# Substitutions at a Strand-Pairing Interface on an Aldolase

The surface considered here belongs to phospho-2-dehydro-3-deoxyheptonate aldolase from Morganellaceae, an enzyme that opens the shikimate pathway. The binder, a 65-residue minibinder, covers an exposed strand, a neighbouring helix and part of the N-terminal segment.

Target sequence: MYISHEALLLPYEEAMTRQDSSDHKWYNCSAHMVWVGERTRNIDQAHIEYLRGIENPIGIKCGPKMTGDLLIKLISKLNPNQELGKIILIVRMGIDVIKEKLPMLLEAVKYHGSPVIWMIDPMHGNTKSASNGYKTRYFSDVYNEVIQFLDILKASKVHPGGIHLEMTGQDVTECTGGLQEINANDIPHKYQTLCDPRLNRMQSLELAYLFGKNWQ

Starting binder sequence: GRRRERLRTVDIFIMVEDPDLDDVDKEETVEFFDEEDKEDVEIKIHTFKVGDHYFADVEVTFYKA

Backbone model:
């Protein structure tokens, strides 16, 4: 039984520089990227051995309970040959936890020496219940976790690989805050997701702008 | 003049979950003025699909006003 949740593509620049290999395997393999979540803790399980054999990149979710020891074990098992671009670390801890926990993971990976790509998921760790019972996320928490991620990586001289977002081009009211000042009373107005609350078009553009403004 | 002086460009790679299907293979440009820094800002967004997964390449460019 495979443990796979979402597939992720390598950062755009790395994937594009290798897209014209003679066998085209990068192009086809990127469509089948798989996850190893925090709940998959037995590194010797058959599905971990299967994932070790794939050429596709492997995403590892680094939530608030991830430890340096477990992370290094996963990296060593999944990328024994230390291939560039094979391991993507998806930080998803929430604004209240990332400052405490991320630096320890960065130090562990730096000491270990294996190549990884660091990405931030500022969504999954910041889900809250509004007073009206809807699931929501506050834009300021999403933005602040991205900024904390960037500041922590910069202090460690580690380059960020990108952002993982739940977003839509439509003008939904699923997340509060942002320039539109969406509040709890606005949430039911255009709540269209069947799963988790998404950034709308304006919030996504605002996040991109703030990222660009704060990235040196 | 019509040609703006480019100050810097930042490239952002986004993995998009739960995308709208109408955004695939679309390039959009949004421009506005940053009153705080007195700069023109241009955001170019290129959305694309690889297999069953969606991505956005976002280019944020800052120009001298």
């Amino acid at each position: 039984m495979y443990i796979s949740h979402e597939a992720l593509l390598l950062p755009y620049e790395e994937a594009m520089t290798r897209q014209d290999s003679s066998d085209h395997k990068w192009y086809n393999c990127s469509a089948h990227m798989v996850w190893v979540g925090e709940r998959t803790r037995n590194i010797d399980q058959a599905h971990i051995e299967y994932l070790r054999g794939i050429e596709n990149p492997i995403g590892i979710k680094c939530g608030p309970k991830m430890t340096g020891d477990l992370l290094i074990k996963l990296i060593s098992k999944l990328n024994p040959n230390q291939e560039l671009g094979k391991i993507i670390l998806i930080v998803r801890m929430g604004i209240d936890v990332i400052k405490e926990k991320l630096p320890m993971l960065l130090e562990a990976v730096k000491y270990h020496g294996s190549p990884v790509i660091w990405m931030i998921d500022p969504m999954h760790g910041n889900t809250k219940s509004a007073s009206n019972g809807y699931k929501t996320r506050y834009f300021s928490d999403v933005y602040n976790e991205v900024i904390q991620f960037l500041d922590i990586l910069k202090a460690s001289k580690v380059h960020p690989g990108g952002i993982h977002l739940e977003m839509t081009g439509q003008d939904v009211t699923e997340c509060t805050g942002g320039l539109q000042e969406i509040n709890a009373n606005d949430i039911p107005h255009k709540y269209q997701t069947l799963c988790d609350p998404r950034l709308n078009r304006m919030q996504s553009l605002e996040l991109a702008y703030l990222f660009g403004k704060n990235w040196q | 003049g019509r040609r703006r002086e480019r100050l810097r460009t930042v490239d952002i790679f986004i993995m998009v979950e739960d995308p709208d299907l109408d955004d695939v293979d679309k390039e959009e440009t949004v421009e506005f003025f940053d009153e705080e820094d007195k700069e023109d800002v241009e955001i170019k967004i290129h959305t694309f699909k690889v297999g069953d997964h969606y991505f956005a390449d976002v280019e944020v460019t800052f120009y001298k006003a």

On the target, the strand Ile163 to Leu165 offers its backbone for pairing. Beside it, the helix carrying Leu205, Ala208, Tyr209 and Phe211 presents a largely apolar face, edged by the positive charges of Arg201 and Lys213. Near the strand's far end, Glu166 adds a negative charge.

The starting binder lays its first strand along the target strand, with backbone hydrogen bonds from Phe13, Met15 and Glu17. Its Ile12, Val30, Phe32 and Phe62 rest on the helix, while Glu28, Asp34, Glu36 and Asp37 form salt bridges with the basic residues.

All structures and effects below are computed, the effects by comparing a model's predictions for each pair of designs; nothing is measured. Each step is compared with the incumbent, the best design so far.

## 1. Ile12Arg + Phe13Glu + Phe32Trp

This step combines Ile12Arg, Phe13Glu and Phe32Trp, and predicted affinity is far lower. The incumbent, here the starting design, stays. Its Ile12 packs against target Ile163, Ala208 and Phe211, its Phe13 against Leu10 and Pro11, and its Phe32 against Tyr209. The variant has no reliably predicted placement, so its new contacts cannot be read. A plausible reason is that Arg12 and Glu13 bring charge to apolar surroundings, though the share due to Trp32 is unknown.

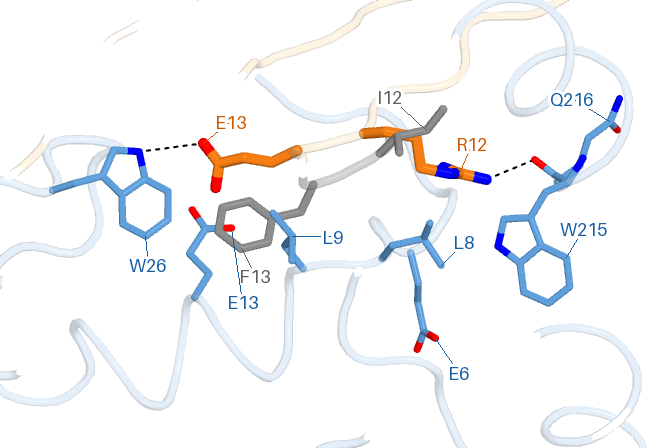
Binder substitutions Ile12Arg and Phe13Glu, with the old side chains in gray, the new ones in orange and target residues, including Leu8, Leu9 and Trp215, in blue. Only one of the repeated predictions is pictured each time, with dashes for its possible hydrogen bonds; the text goes by what most predictions agree on, which may be fewer bonds.

## 2. Val30Asp + Asp57Glu

With Val30Asp and Asp57Glu together, predicted affinity is lower, and the incumbent is retained. Val30 sits on the second strand against target Leu205; Asp30 has no lasting contact there. Position 57 touches nothing stably before or after. The binder also shifts: Glu17 loses its hydrogen bond to His164 and its backbone pairing with Leu165, while Asp18 gains a hydrogen bond to Thr168. Charged aspartate is probably a poor replacement for valine beside leucine.

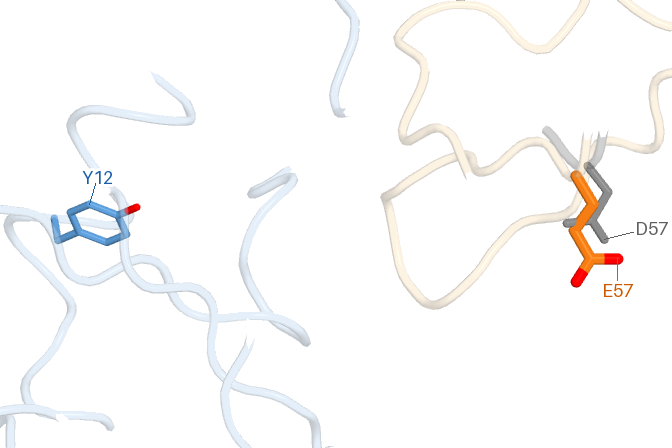
Binder substitution Asp57Glu, shown with target residue Tyr12.

## 3. Arg8Lys + Met15Ile + Phe55Leu

The substitutions are Arg8Lys, Met15Ile and Phe55Leu. Predicted affinity is higher, and this design becomes the incumbent. At the start of the first strand, Arg8 only skirts Gly212 and Lys213, whereas Lys8 hydrogen-bonds to the backbone of Gly212, Lys213 and Trp215. Ile15 gives up Leu8 but keeps Met119, His164 and the backbone pairing with Ile163 and Leu165. Leu55 loses the packing of Phe55 on Leu9. The new polar contacts of Lys8 may contribute, but the three effects are not separated.

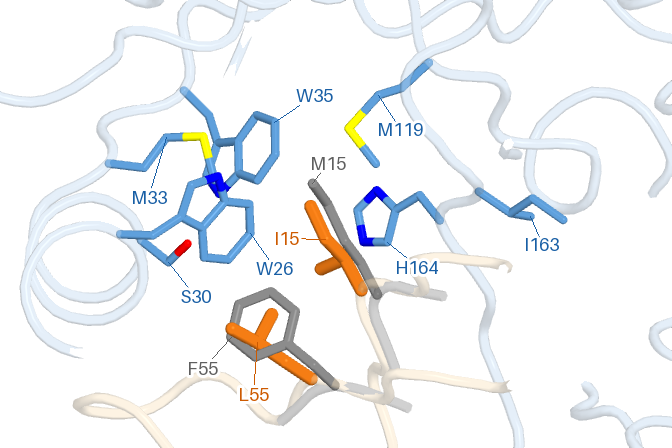
Binder substitutions Met15Ile and Phe55Leu, shown with target residues including Met33, Met119, Ile163 and His164.

## 4. Val60Thr + Phe62Tyr

Val60Thr and Phe62Tyr are made together, and predicted affinity is far lower; neither is carried forward. Both positions lie on the fourth strand, facing the target helix. Thr60 loses the packing of Val60 on Ala208. Tyr62 keeps the contacts of Phe62 with Tyr209, Gly212 and Lys213, and even adds hydrogen bonds to the backbone of Tyr209 and Lys213. Threonine's polarity may suit Ala208 less well, but the contacts do not account for so large a drop.

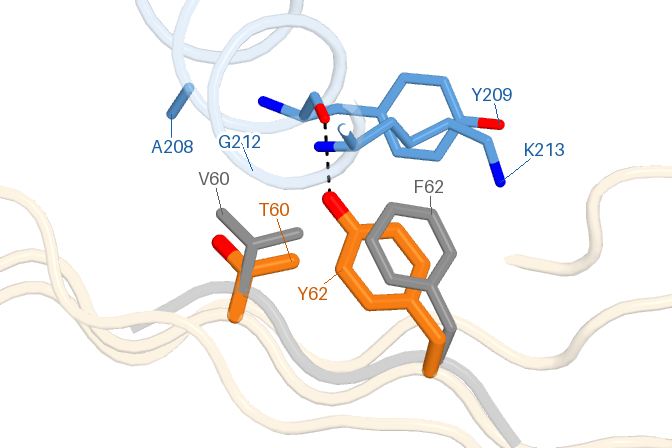
Binder substitutions Val60Thr and Phe62Tyr, shown with target residues Ala208, Tyr209, Gly212 and Lys213.

## 5. Lys8Glu + Ile12Val + Asp34Ser

Here Lys8Glu, Ile12Val and Asp34Ser are combined. Predicted affinity falls far below that of the incumbent, which remains in place. Glu8 makes none of the backbone hydrogen bonds of Lys8. Val12 keeps Ile163 and Phe211 but loses Ala208. Ser34 still hydrogen-bonds to Tyr209, yet the salt bridge of Asp34 with Lys213 is gone, as expected for an uncharged side chain. Glu39 gains a salt bridge with Lys213 while Glu36 loses one. The step does not show which substitution costs most.

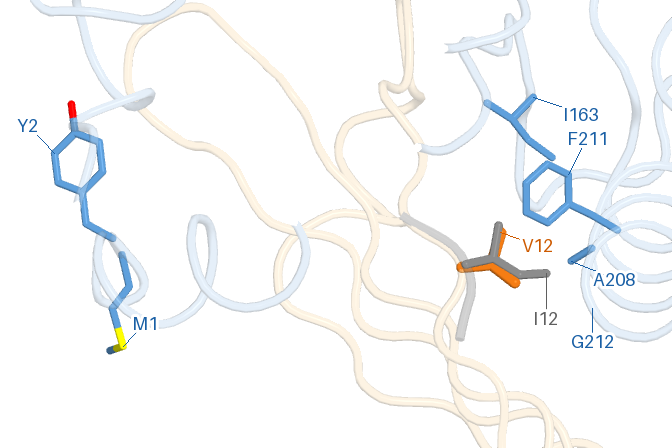
Binder substitution Ile12Val, shown with target residues including Ile163, Ala208 and Phe211.

## 6. Asp18Tyr + Pro19Phe + Val58Ile

Asp18Tyr, Pro19Phe and Val58Ile enter together, and predicted affinity is lower. The incumbent is unchanged. In the loop after the first strand, Asp18 lies near Met167 and Arg198 without firm contact. Tyr18 packs against Cys195 and Arg198, and hydrogen-bonds to the backbone of Leu194; its own backbone also bonds to Arg198. Phe19 comes only near Met167 and Gly169, and Ile58 settles on Ala208. These are mostly gains, so the contacts leave the result unexplained.

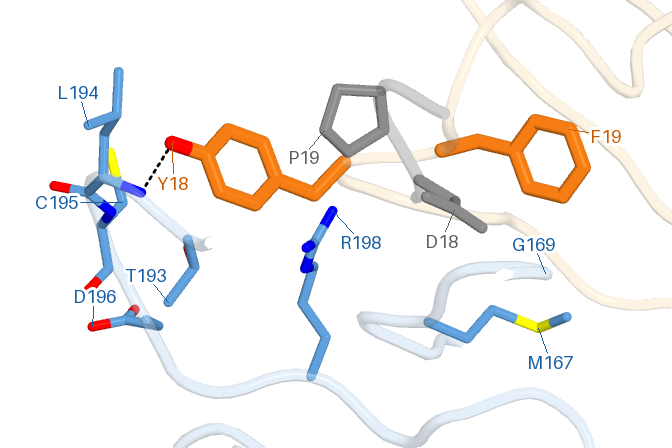
Binder substitutions Asp18Tyr and Pro19Phe, shown with target residues including Met167, Leu194, Cys195 and Arg198.

## 7. Ile12Trp + Ile15Phe + Glu17Asn

This step places Ile12Trp, Ile15Phe and Glu17Asn along the first strand; predicted affinity is far lower, and the incumbent stands. Trp12 keeps Ala208 and Phe211 but loses Ile163. Phe15 adds Met33 to Met119 and His164, yet its backbone pairing with Ile163 disappears. Asn17 gains a hydrogen bond to Glu166 but loses the one to His164 and the backbone pairing with Leu165. The larger aromatic side chains may disturb the strand's fit, although Asn17 cannot be excluded as a cause.

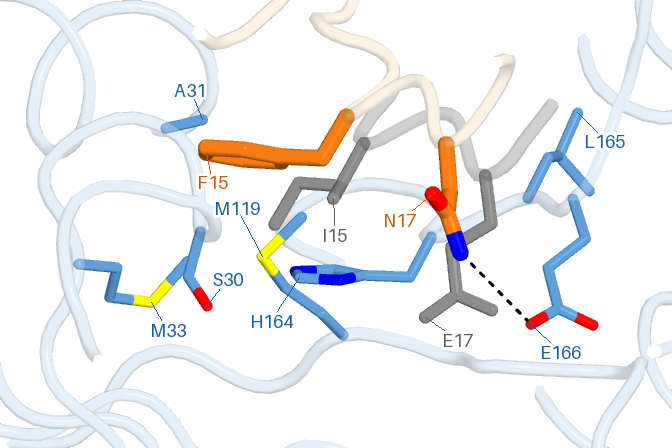
Binder substitutions Ile15Phe and Glu17Asn, shown with target residues including Met33, Met119, His164 and Glu166.

## 8. Lys8Gln + Phe32Tyr

For Lys8Gln plus Phe32Tyr, predicted affinity is far lower, so the incumbent continues. Gln8 retains a hydrogen bond to the backbone of Trp215 but loses those to Gly212 and Lys213. Tyr32 still packs on Tyr209, as Phe32 does, and Val60 loses Ala208 as the binder shifts. Glutamine is shorter than lysine and uncharged, which may explain the thinner contacts at position 8, but the part played by Tyr32 is unresolved.

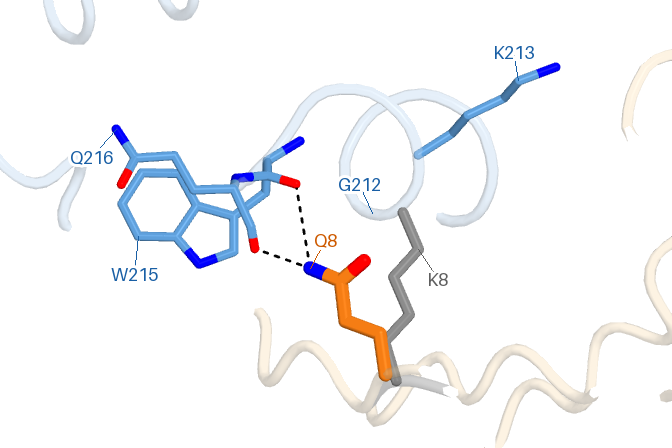
Binder substitution Lys8Gln, shown with target residues Gly212, Lys213, Trp215 and Gln216.

## 9. Phe13Pro + Asp18Asn

Phe13Pro and Asp18Asn are introduced together. Predicted affinity is higher, and the pair defines a new incumbent. Pro13 exchanges the packing of Phe13 on Met119 for contact with Gly161 and Gly162, and keeps the backbone hydrogen bond with Ile163. Asn18 hydrogen-bonds to Glu166. Ile14 now reaches Met167 and Asp20 packs on Thr168, while Glu36 loses its salt bridge with Lys213. Removing a negative charge near Glu166 probably helps, though Pro13 may matter as much.

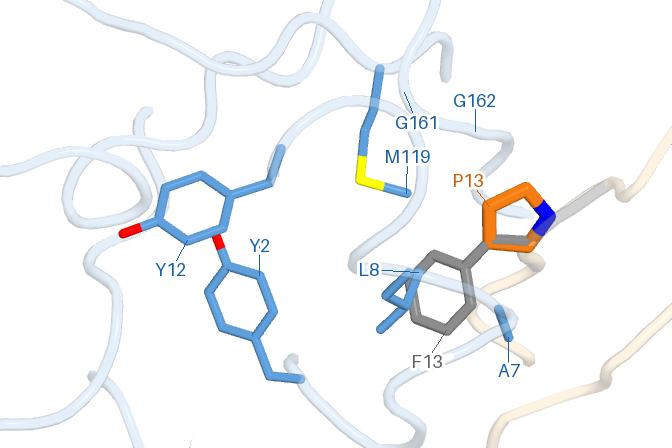
Binder substitution Phe13Pro, shown with target residues including Leu8, Met119, Gly161 and Gly162.

## 10. Asn18Thr + Leu55Ala

The step joins Asn18Thr to Leu55Ala, and predicted affinity is far lower; the incumbent is kept. Thr18 loses the hydrogen bond to Glu166 and merely approaches Met167 and Arg198. Position 55 has no stable target contact with either side chain. The binder shifts, and Ile14 and Asp20 lose their packing on Met167 and Thr168. Loss of the Asn18 hydrogen bond is the likeliest visible cause, but Ala55 could still act within the binder.

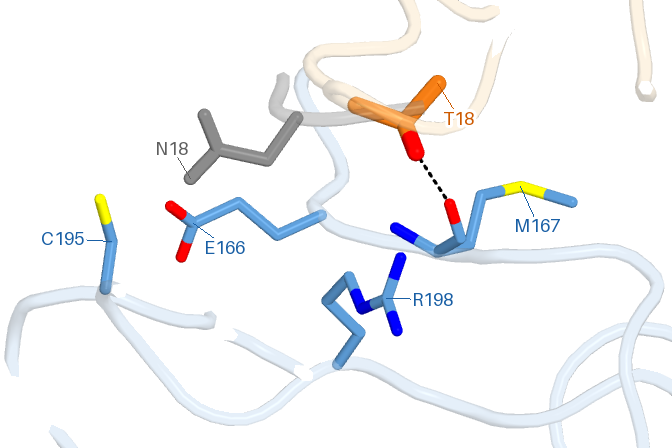
Binder substitution Asn18Thr, shown with target residues Glu166, Met167, Cys195 and Arg198.

## 11. Ile12Val + Asp23Leu

Ile12Val returns, now with Asp23Leu, and predicted affinity is again far lower. The incumbent is not replaced. Val12 loses Ile163 and Ala208, keeping Phe211 and gaining Trp215. In the loop, Asp23 hydrogen-bonds to the backbone of Gly169; Leu23 can only pack there. Lys8 also loses its hydrogen bond to the backbone of Trp215, while His53 gains one to that of Ala7. Valine's smaller side chain and leucine's lack of polarity both offer plausible reasons.

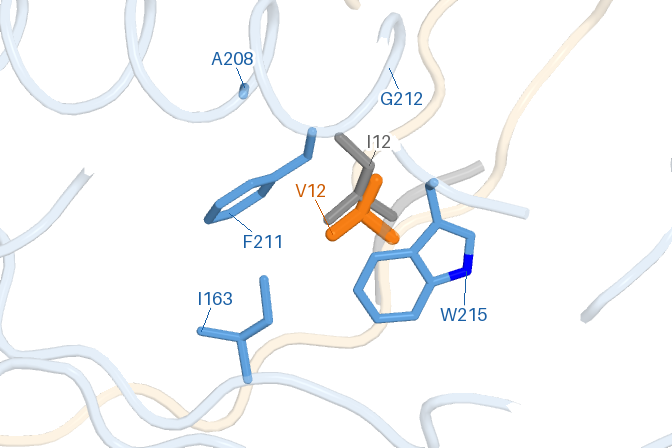
Binder substitution Ile12Val, shown with target residues Ile163, Ala208, Phe211, Gly212 and Trp215.

## 12. Val50Glu + Leu55Phe

With Val50Glu and Leu55Phe, predicted affinity is essentially unchanged, and the incumbent is retained. Val50 packs on Ile3, whereas Glu50 only comes near Ala31. Phe55 gains packing on Ser30, where Leu55 has no stable contact. Elsewhere, Glu36 regains a salt bridge with Lys213, but Glu17 now lies near the like-charged Asp121. These modest gains and losses may offset one another.

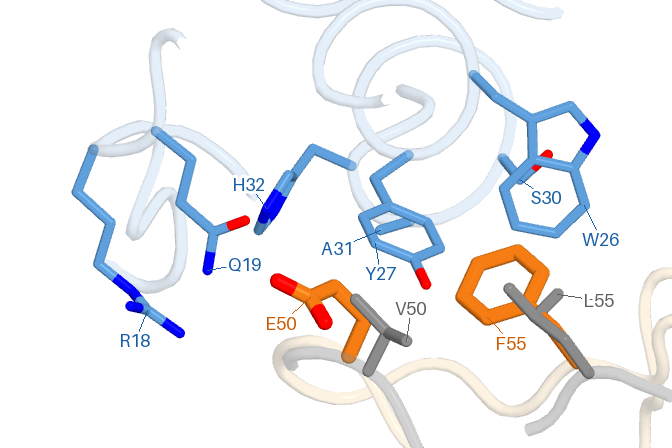
Binder substitutions Val50Glu and Leu55Phe, shown with target residues including Trp26, Tyr27, Ser30 and Ala31.

## 13. Lys8Arg + Pro13Leu + Ile15Ser

Lys8Arg, Pro13Leu and Ile15Ser are tested as a set. Predicted affinity is lower, and the incumbent holds. Arg8 makes none of the hydrogen bonds of Lys8. Leu13 keeps the backbone bond with Ile163 but loses Gly161 and Gly162. Ser15 preserves the strand pairing and adds hydrogen bonds to His164, yet no longer packs on Met119. Serine, small and polar, is probably a weaker partner for that methionine, but all three changes remain candidates.

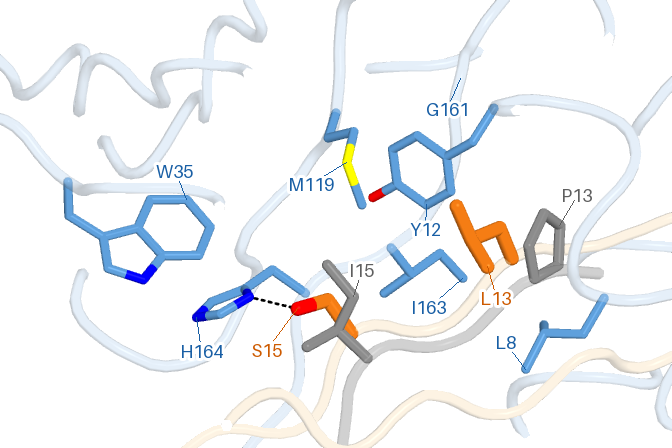
Binder substitutions Pro13Leu and Ile15Ser, shown with target residues including Met119, Gly161, Ile163 and His164.

## 14. Glu28Gln + Asp34Tyr

The second strand receives Glu28Gln and Asp34Tyr; predicted affinity is higher, and the design becomes the incumbent. Gln28 loses the salt bridge of Glu28 with Arg201. Tyr34 gives up the hydrogen bond to Tyr209 and the salt bridge with Lys213, packing instead on Leu179, Glu206, Tyr209 and Leu210. Phe32 also reaches Leu179, and Asp20 pairs with Arg198, while Lys8 loses hydrogen bonds to the backbone of Gly212 and Trp215. The broader apolar contact of Tyr34 may outweigh the lost polar ones.

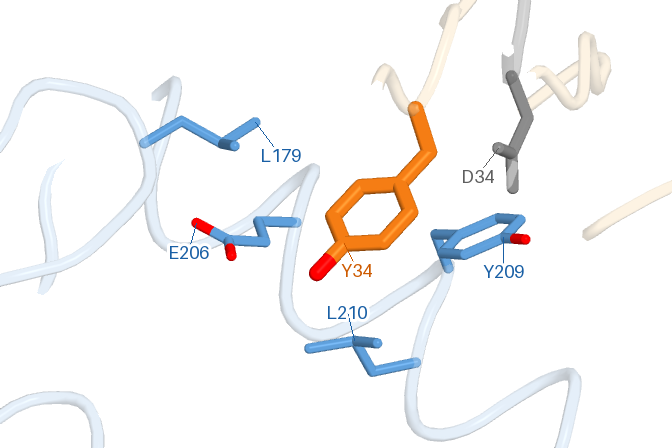
Binder substitution Asp34Tyr, with the old binder laid onto the new pose and target residues Leu179, Glu206, Tyr209 and Leu210.

## 15. Phe32Asn + Val60Thr

Phe32Asn is paired with Val60Thr, and predicted affinity is far lower, leaving the incumbent in place. Phe32 packs on Leu179, Leu205, Glu206 and Tyr209; Asn32 has no stable contact with any of them. Thr60 again loses the packing on Ala208. Phe33 picks up Leu179 and Glu206, but Tyr34 loses Glu206. Small, polar asparagine is a likely poor substitute for an aromatic ring here, with an unknown contribution from Thr60.

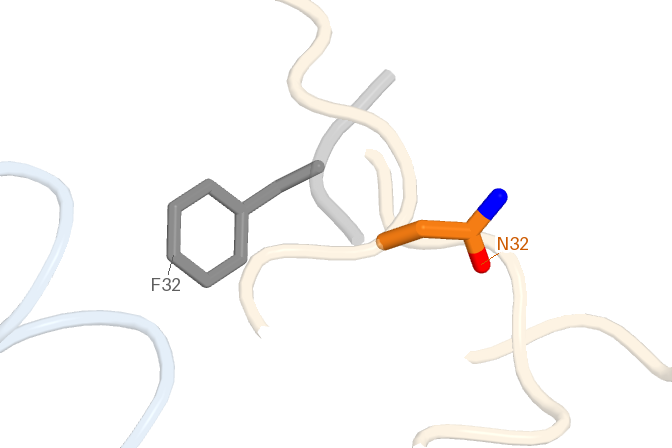
Binder substitution Phe32Asn, with the old binder laid onto the new pose and no target residue close enough to be drawn.

## 16. Asp37Leu + Ile43Val

The substitutions Asp37Leu and Ile43Val together give a predicted affinity far lower than the incumbent's, so neither is kept. Asp37 hydrogen-bonds to Tyr209 and forms a salt bridge with Lys213; Leu37 does neither. Val43 still packs on Leu205 but exchanges Ala208 for Tyr209. The shifted binder also loses the Asp20 salt bridge with Arg198. Loss of the negative charge opposite Lys213 is a reasonable explanation, though not an isolated one.

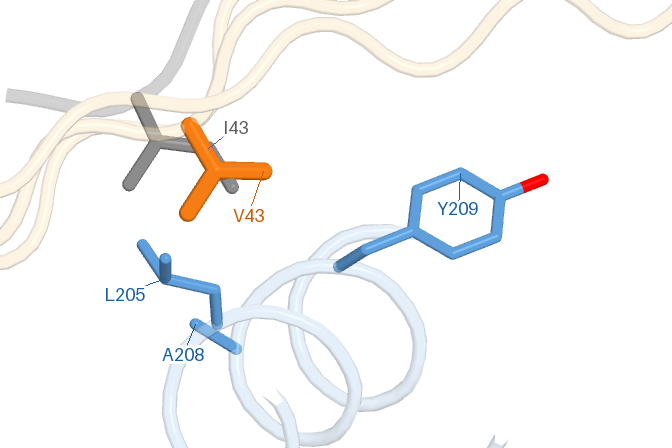
Binder substitution Ile43Val, shown with target residues Leu205, Ala208 and Tyr209.

## 17. Pro13Phe + Glu17Phe

Pro13Phe and Glu17Phe are made together, and predicted affinity is lower; the incumbent remains. Phe13 keeps Pro11 and the backbone bond with Ile163, gains Met119, and loses Gly162 and Trp215. Phe17 removes a negative charge close to Asp121 and Glu166, retains the backbone pairing with Leu165 and packs on His164. Asn18, however, exchanges its hydrogen bond to Glu166 for others to Thr193 and the backbone of Asp196. With gains and losses so mixed, the contacts do not settle the cause.

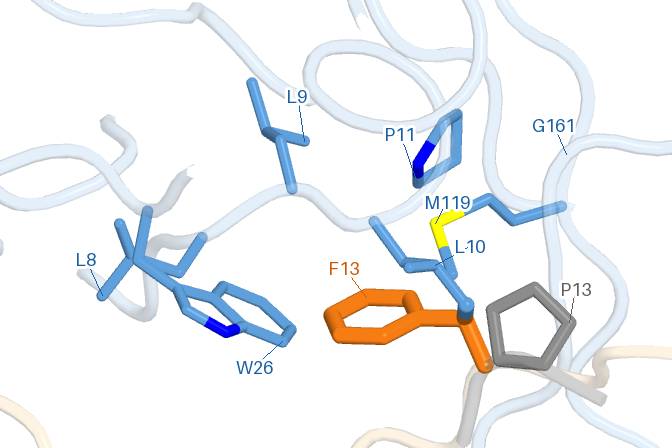
Binder substitution Pro13Phe, shown with target residues including Pro11, Met119 and Gly161.

## The final design and what the target favors

The best design overall is the one from step 14. It carries Arg8Lys, Phe13Pro, Met15Ile, Asp18Asn, Glu28Gln, Asp34Tyr and Phe55Leu, and its predicted affinity is far higher than that of the starting design.

Final binder sequence: GRRRERLKTVDIPIIVENPDLDDVDKEQTVEFFYEEDKEDVEIKIHTFKVGDHYLADVEVTFYKA

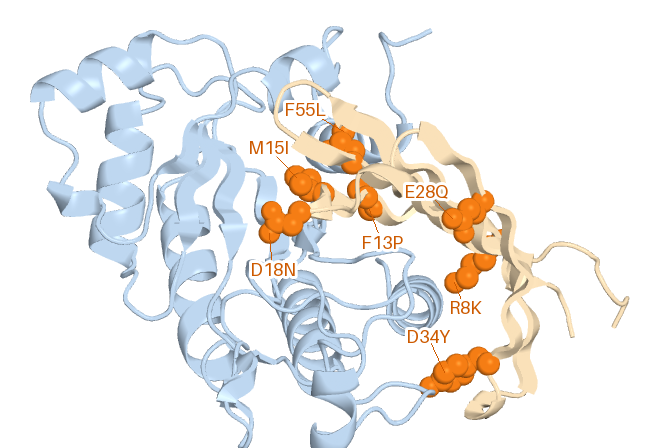
The whole final complex, with the target in pale blue, the binder in pale orange and the side chains that differ from the start as orange spheres.

Every step changes at least two residues, so these lessons describe what the predictions favor, not proven single effects.

Along the target strand, they favor a binder strand that keeps its backbone pairing with Ile163 and Leu165. Isoleucine suits position 12, where arginine, tryptophan and valine all appear in lower-ranked steps, and position 15, where phenylalanine and serine do. Proline at 13 accompanies a gain; leucine and phenylalanine there accompany losses. Glu17 stays despite nearby negative charge, since neither asparagine nor phenylalanine comes with an improvement.

Against the target helix, the predictions favor apolar or aromatic side chains: Val30, Phe32, Tyr34, Ile43, Val60 and Phe62. Polar replacements at 30, 32 and 60 are best avoided, and even tyrosine at 32 or 62 occurs only in losing steps.

At the edges, polar groups need matching partners. Asp37 faces Lys213, Asp23 the backbone of Gly169, and Asn18 hydrogen-bonds to Glu166, next to which an added negative charge is unwelcome. Lysine is the preferred residue at 8, although its hydrogen bonds fade in the final pose. Positions 50 and 55 seem more tolerant, since Val50Glu + Leu55Phe changes little.